# Substitutions in a nanobody against an Acinetobacter substrate-binding domain-containing protein

The target was a substrate-binding domain-containing protein from Acinetobacter, or possibly one domain of it.

Target sequence: LCNKALFLFHKIVKVEILPVTALYNNQPKYSFNELFPLLSYSKQAYLRKCVDDIIENQLNYRILYETDNASDLKELVLQGLGIAWLPKLLVEKEIAENKLKIVEPINFHTYQDVYIIRRKIVLSKRINYIWDFLTSQEFK

Starting nanobody, numbered sequentially along the chain: QVQLVESGGGLVQPRGSLRLSCAASGFISSFNFMSWYRQAPGKEREMVSTIKLDSGRTNYSDSVKGRFTISRDNAKNTVYLHMNSLKPEDTAVYYCNATNREDNPWGQGTQVTVSS

Predicted starting complex, target first:
């Protein structure tokens, strides 16, 4: 993101990114056992790289759609158009309601690390208190 | 079912421009997304551009970003693709697509050929 020599980085949370698909006749509409339509992030998106690192040369897919917008991917996957890798929090309700299913095997999950970043220079007491609070939290 | 008909394809020289139209037989506002796809000979169909119809938010493949513009006219039930700075690799059949939770119609396609 930045020149690390000038900044402090602190990881606050790891966000799970899940492959999901809609159901058809109470079964996942798509699987990894066949050529599947991939509802993908744009090539420049960070999540695109995260997903490519785990599926490239491992799975057989064709890219049907590309976007930087995870909410659009969620709408498209709910319409039954393919498999999308989406943040767990974005889709957990639909999974619980059996509108979406996590595609097996589970080892194709990936993660996005979330950081807070500050400059190494001396900051105000208020900013230091906020930083100390956030960096003392364990986010799951 | 809503039918989609593309028009405006043709032969154009490199760096030229074209405007494609996709006319719908029903209200385009009934769909969530309308999109343009293209398929070159021997290649798989790929997304070119899409527009989310409730918000007007647009999306483009990396290969056309900055050169192509998608737009809509709800009164005419038509979606457009304005193509500028055309390259030989843009040569393909261009398809209009629309989707919602119930329906996913495709048009028959219009040929765009950019001379080499």
């Amino acid at each position: 993101l930045c020149n690390k020599a000038l900044f402090l980085f602190h990881k606050i949370v790891k966000v799970e990114i899940l492959p999901v698909t809609a159901l058809y006749n109470n079964q996942p509409k798509y699987s990894f056992n066949e050529l599947f339509p991939l509802l993908s992030y744009s090539k420049q998106a960070y999540l695109r790289k995260c997903v490519d690192d785990i599926i490239e040369n491992q799975l057989n897919y064709r890219i049907l759609y590309e976007t930087d917008n995870a909410s659009d991917l969620k709408e498209l996957v709910l319409q039954g158009l393919g498999i999308a890798w989406l943040p767990k929090l974005l889709v957990e309700k639909e999974i619980a309601e059996n509108k979406l299913k996590i595609v097996e095997p589970i080892n194709f999950h990936t993660y996005q690390d979330v950081y807070i970043i500050r400059r190494k220079i001396v900051l105000s007491k208020r900013i230091n208190y906020i930083w100390d609070f956030l960096t003392s939290q364990e986010f799951k | 079912q809503v039918q989609l008909v593309e028009s405006g394809g043709g032969l154009v020289q490199p760096r030229g421009s074209l405007r494609l139209s996709c006319a719908a037989s029903g209200f385009i506002s009934s769909f969530n997304f309308m999109s343009w796809y293209r398929q070159a000979p021997g290649k798989e169909r790929e997304m070119v551009s899409t527009i989310k119809l409730d918000s007007g938010r647009t999306n483009y493949s990396d290969s056309v970003k900055g050169r192509f513009t998608i737009s809509r006219d709800n009164a005419k039930n038509t979606v457009y693709l304005h193509m500028n700075s055309l390259k030989p690799e843009d040569t393909a059949v261009y398809y209009c697509n629309a989707t919602n939770r119930e329906d996913n119609p495709w048009g028959q396609g219009t040929q765009v050929t950019v001379s080499s």

All structures and changes in binding were computed, not measured.

## 1. N32→S

Binder N32, in CDR1, hydrogen-bonded to Q79 on a target helix. The N32→S mutant was a better predicted binder than the starting design and was carried forward. Serine kept the bond, perhaps making it with less crowding.

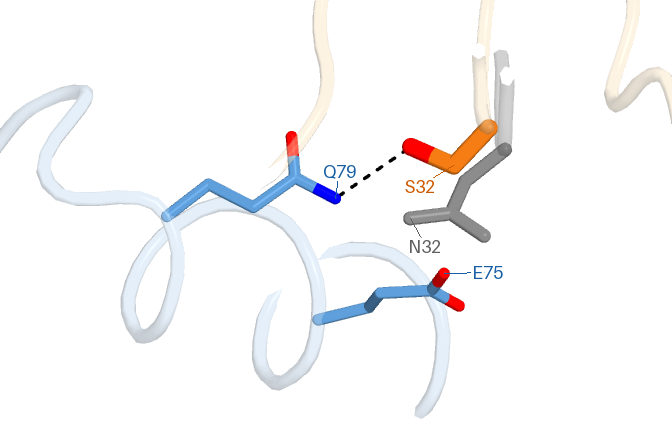
N32→S near target E75 and Q79, with the old side chain gray, the new one orange and target residues blue. Each close-up shows one of several predicted models, with close polar atoms joined by dashes; the description keeps to bonds found in a majority of the models.

## 2. K52→G/R57→S

In the binder's CDR2, K52 and R57 formed salt bridges with target E75 and D72, respectively. Replacing both was predicted to weaken binding greatly relative to the best design so far. No reliable pose emerged. Losing both positive charges opposite the acidic helix was a plausible cause, though their effects could not be separated.

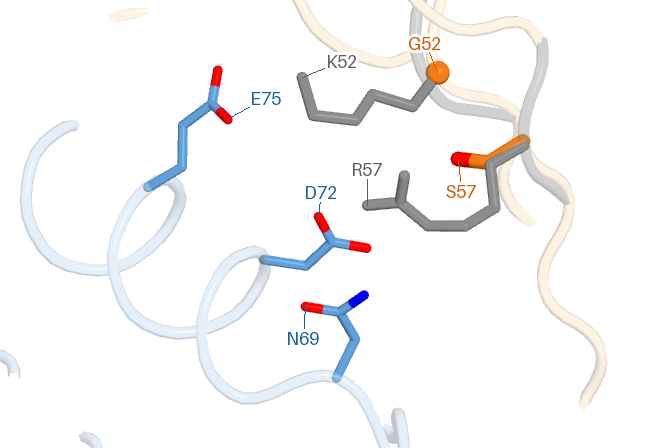
K52→G/R57→S overlaid on the earlier pose, with target N69, D72 and E75.

## 3. T99→S

Binder T99, in CDR3, hydrogen-bonded to target Q79 and lay against target L81. Serine here was expected to enhance affinity, and this mutant became the best design so far. The bond to Q79 persisted, the L81 contact lapsed, and binder K52 gained packing against target D72. The hydroxyl appeared to matter more than threonine's methyl group.

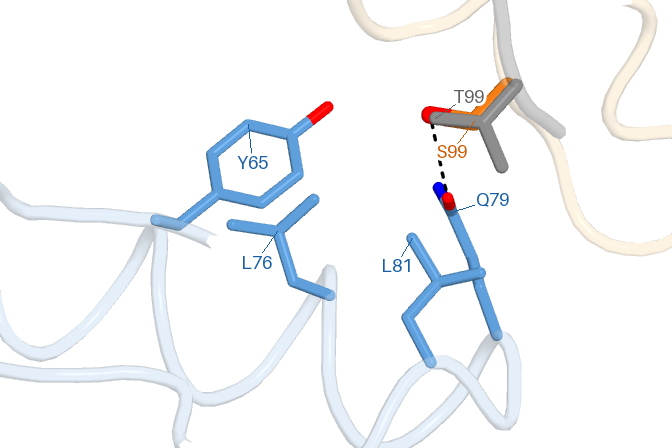
T99→S with target Y65, L76, Q79 and L81.

## 4. N100→Y

Binder N100, also in CDR3, only grazed target Q79. The tyrosine mutant was a much poorer predicted binder and could not be placed with confidence. So marginal a contact did not explain the loss; the ring may have crowded the interface or reshaped the loop.

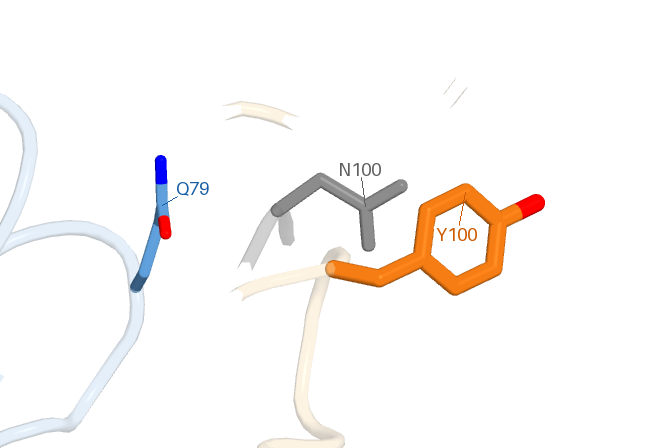
N100→Y beside target Q79.

## 5. K52→I/N97→Y

Binder K52 packed against target D72 and paired with E75, while binder N97, in CDR3, had no consistent target contact. The double substitution was expected to reduce affinity sharply. The pose shifted, with I52 against target Y65, D72, E75 and L76, and Y97 against target L64. Binder F33 moved from D72 and E75 toward L64 and Y65, and framework Y37 lost its hydrogen bond to the L64 backbone. The new packing apparently failed to compensate, and either substitution could have been responsible.

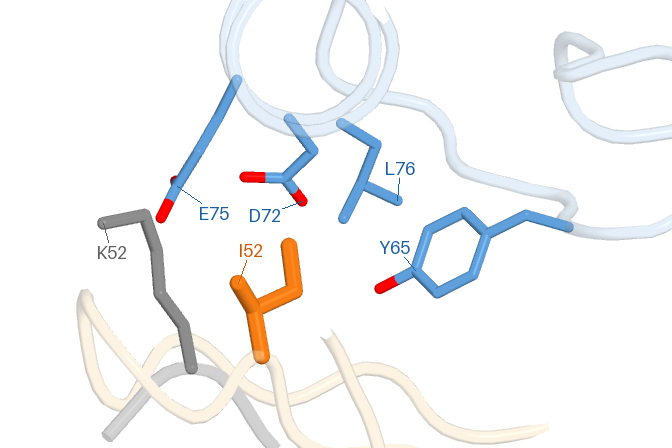
K52→I with target Y65, D72, E75 and L76.

## 6. F33→L

The ring of binder F33, in CDR1, rested on D72, E75 and L76 of the target helix. Leucine was predicted to weaken binding severely, leaving no dependable pose. Although hydrophobic, it probably could not cover the helix as a flat aromatic ring did.

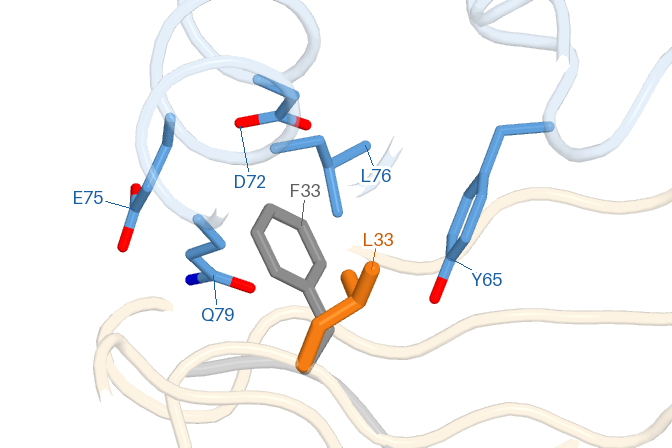
F33→L overlaid on the earlier pose, with target Y65, D72, E75, L76 and Q79.

## 7. S32→L

Binder S32 hydrogen-bonded to target Q79. With leucine in its place, the nanobody was a far poorer predicted binder, and its position on the target was uncertain. Unlike asparagine and serine, leucine had no polar group for Q79, a likely reason for the loss.

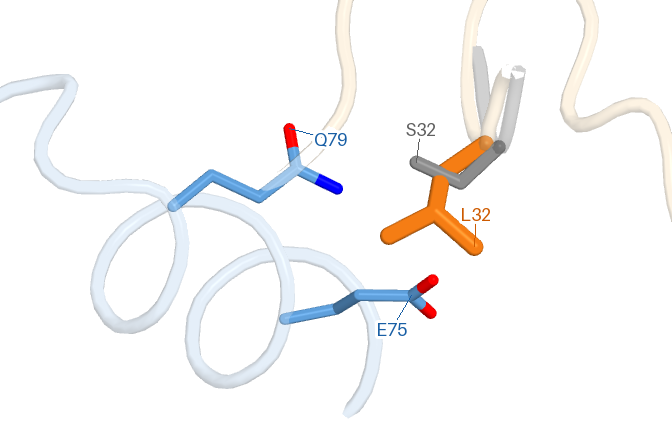
S32→L overlaid on the earlier pose, with target E75 and Q79.

## 8. S35→L

Binder S35, at the end of CDR1, made only glancing contact with Y65 on a target strand. The S35→L substitution was expected to reduce affinity substantially. Leucine did pack against Y65, so the contacts alone did not account for the result; there may have been too little room for it.

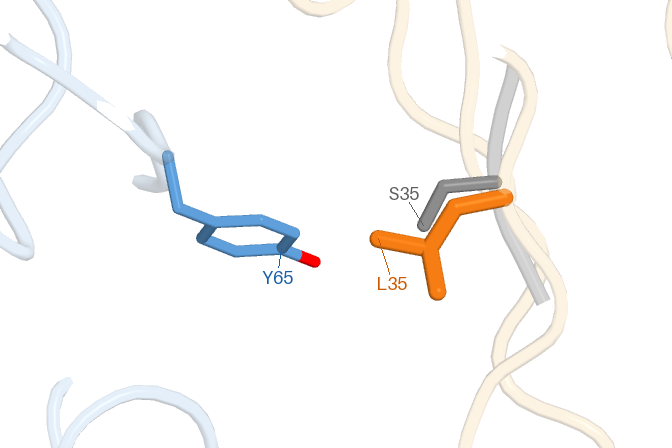
S35→L beside target Y65.

## 9. K52→N/S99→I

Binder K52 contacted target D72 and formed a salt bridge with E75, and binder S99 hydrogen-bonded to target Q79. Together, the substitutions were predicted to weaken binding greatly, and no convincing pose was found. Both a charge and a hydroxyl had been removed, and either might have mattered.

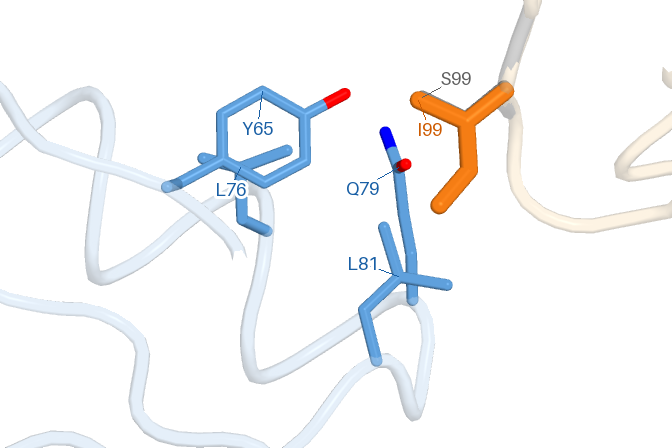
S99→I overlaid on the earlier pose, with target Y65, L76, Q79 and L81.

## 10. S99→F

Here the binder's S99, hydrogen-bonded to target Q79, was replaced alone. The phenylalanine mutant was a much poorer predicted binder, with no well-defined pose. Its ring could not make that bond and was probably too bulky for the site.

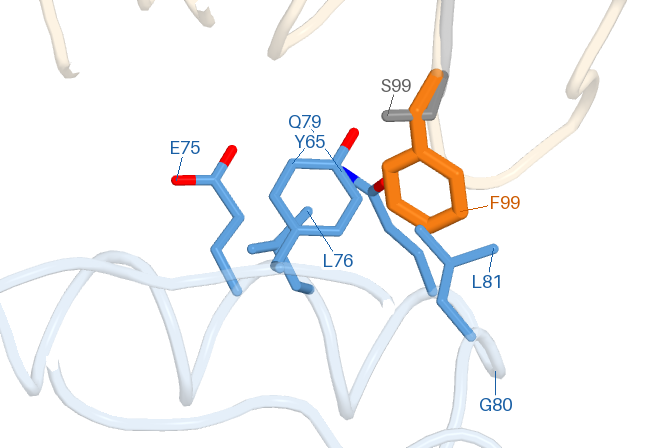
S99→F overlaid on the earlier pose, with target Y65, E75, L76, Q79, G80 and L81.

## 11. F33→Y/S35→G

Binder F33 packed on target D72, E75 and L76, and binder S35 brushed target Y65. The pair of substitutions was predicted to strengthen binding, and both were carried forward.

Y33 kept the ring's packing, extended it to target Q79 and hydrogen-bonded to D72; G35 made no lasting contact. Along the target strand, binder Y37 packed on Y65, binder N59 hydrogen-bonded to Y65, and binder M47 formed a backbone-to-backbone hydrogen bond with L64. Y37 lost its own bond to L64, and binder K52 its contacts with D72 and E75. The tyrosine hydroxyl plausibly suited the acidic helix, and glycine may have let the strand settle closer, but neither was tested alone.

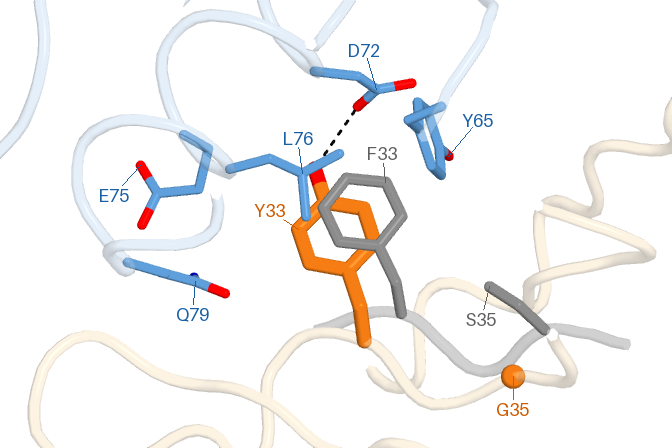
F33→Y/S35→G with target Y65, D72, E75, L76 and Q79.

## 12. S99→F

In the design carrying Y33 and G35, binder S99 both hydrogen-bonded to and packed against target Q79. Phenylalanine was again expected to reduce affinity sharply. This time it was modelled against target L76 and L81, without the bond to Q79. Binder Y33 lost packing on D72 and Q79, and binder Y37 on Y65, although K52 regained its salt bridge with target E75. The bulky ring seemed to disturb neighbouring contacts.

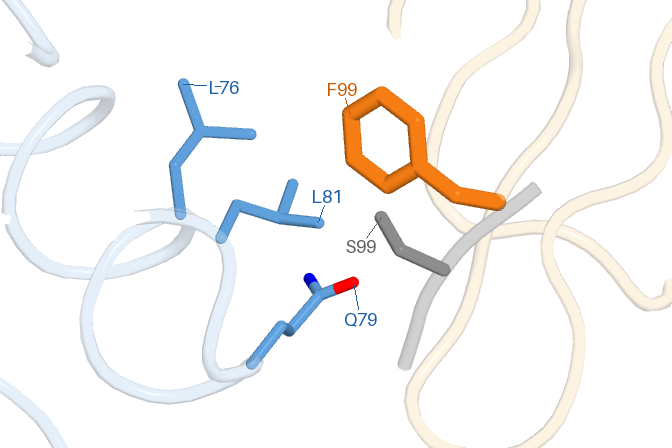
S99→F with target L76, Q79 and L81.

## 13. S99→T

This substitution restored the starting threonine in place of binder S99, which was bonded to and packed against target Q79. The mutant was a poorer predicted binder than the best design so far. T99 kept the hydrogen bond, but neither it nor binder Y33 packed on Q79. In CDR3, R101 lost a salt bridge with target E75, which paired with K52 instead, and N104 lost a hydrogen bond to the target Q79 backbone. The extra methyl group may have kept the loop from seating closely.

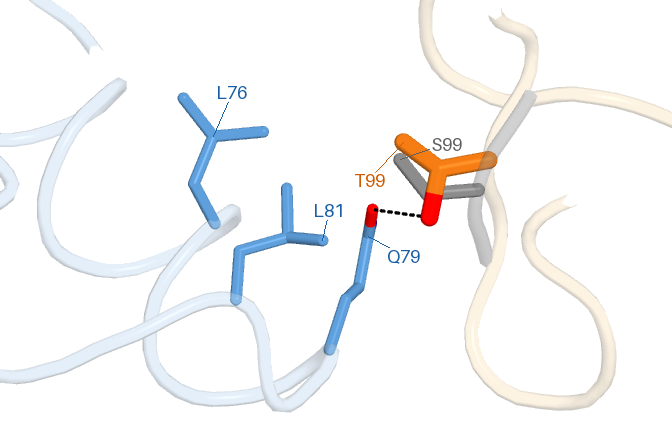
S99→T with target L76, Q79 and L81.

## 14. Y33→V

Binder Y33 hydrogen-bonded to target D72 and lay across D72, E75, L76 and Q79. Valine was predicted to weaken binding drastically, and no trustworthy pose remained. It lacked the hydroxyl and was probably too short to span the helix face.

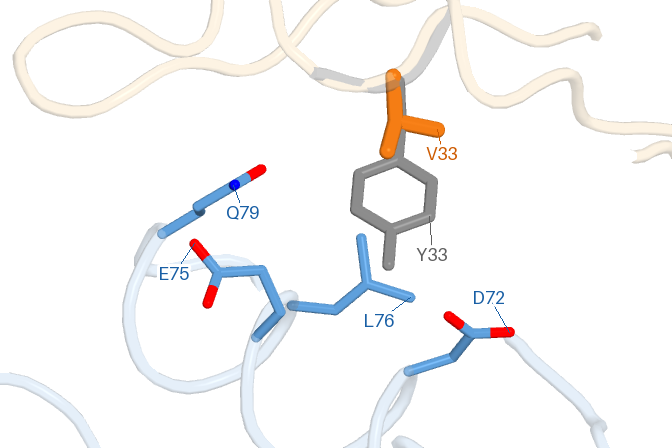
Y33→V overlaid on the earlier pose, with target D72, E75, L76 and Q79.

## 15. Y33→M/N104→H

Binder Y33 covered the target helix and bonded to D72, while binder N104 hydrogen-bonded to the backbone of target Q79 and G80 and packed on L81. This mutant was a far poorer predicted binder and had no reliable pose. Losing the ring fitted the leucine and valine results, but histidine could also have disrupted the backbone bonds.

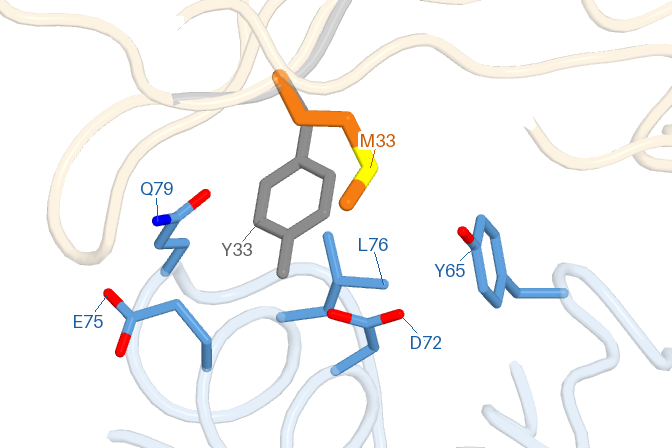
Y33→M overlaid on the earlier pose, with target Y65, D72, E75, L76 and Q79.

## Best design and what the target favored

The best design was mutant 11, carrying N32→S/F33→Y/S35→G/T99→S. It was a much better predicted binder than the starting nanobody, and its interface was modelled with confidence.

Final sequence: QVQLVESGGGLVQPRGSLRLSCAASGFISSFSYMGWYRQAPGKEREMVSTIKLDSGRTNYSDSVKGRFTISRDNAKNTVYLHMNSLKPEDTAVYYCNASNREDNPWGQGTQVTVSS

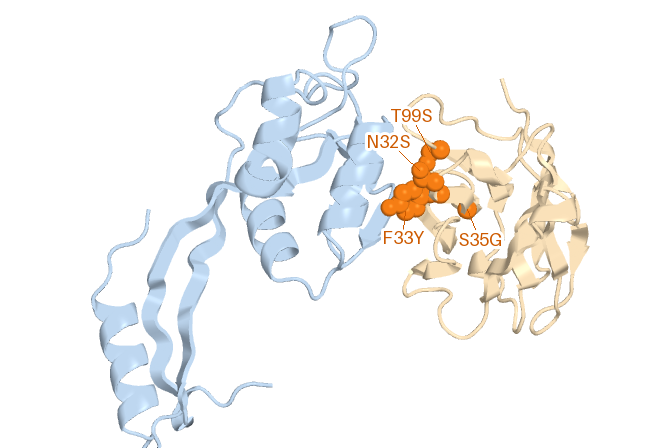
The final complex, with the target pale blue, the binder pale orange and side chains differing from the start as orange spheres.

On the target helix spanning D72 to Q79, the predictions favored an aromatic ring at binder position 33, with tyrosine also bonding to D72. Target Q79 was best served by small hydrogen-bonding side chains, specifically serine at binder positions 32 and 99. Binder R57 and R101 paired with target D72 and E75, and binder N104 bonded to the backbone of Q79 and G80, though none of these binder residues was varied alone. The salt bridge from binder K52 appeared dispensable, yet every mutant replacing K52, always alongside another substitution, fared far worse.

The target segment from R62 to E66 was held by binder framework residues Y37, E44 and M47 and by T50 and N59 in CDR2, none of which was substituted. Opposite target Y65, the predictions favored a small residue at binder position 35. They disfavored aliphatic side chains at binder position 33, bulky hydrophobic ones at 32, 35 and 99, and tyrosine at 100.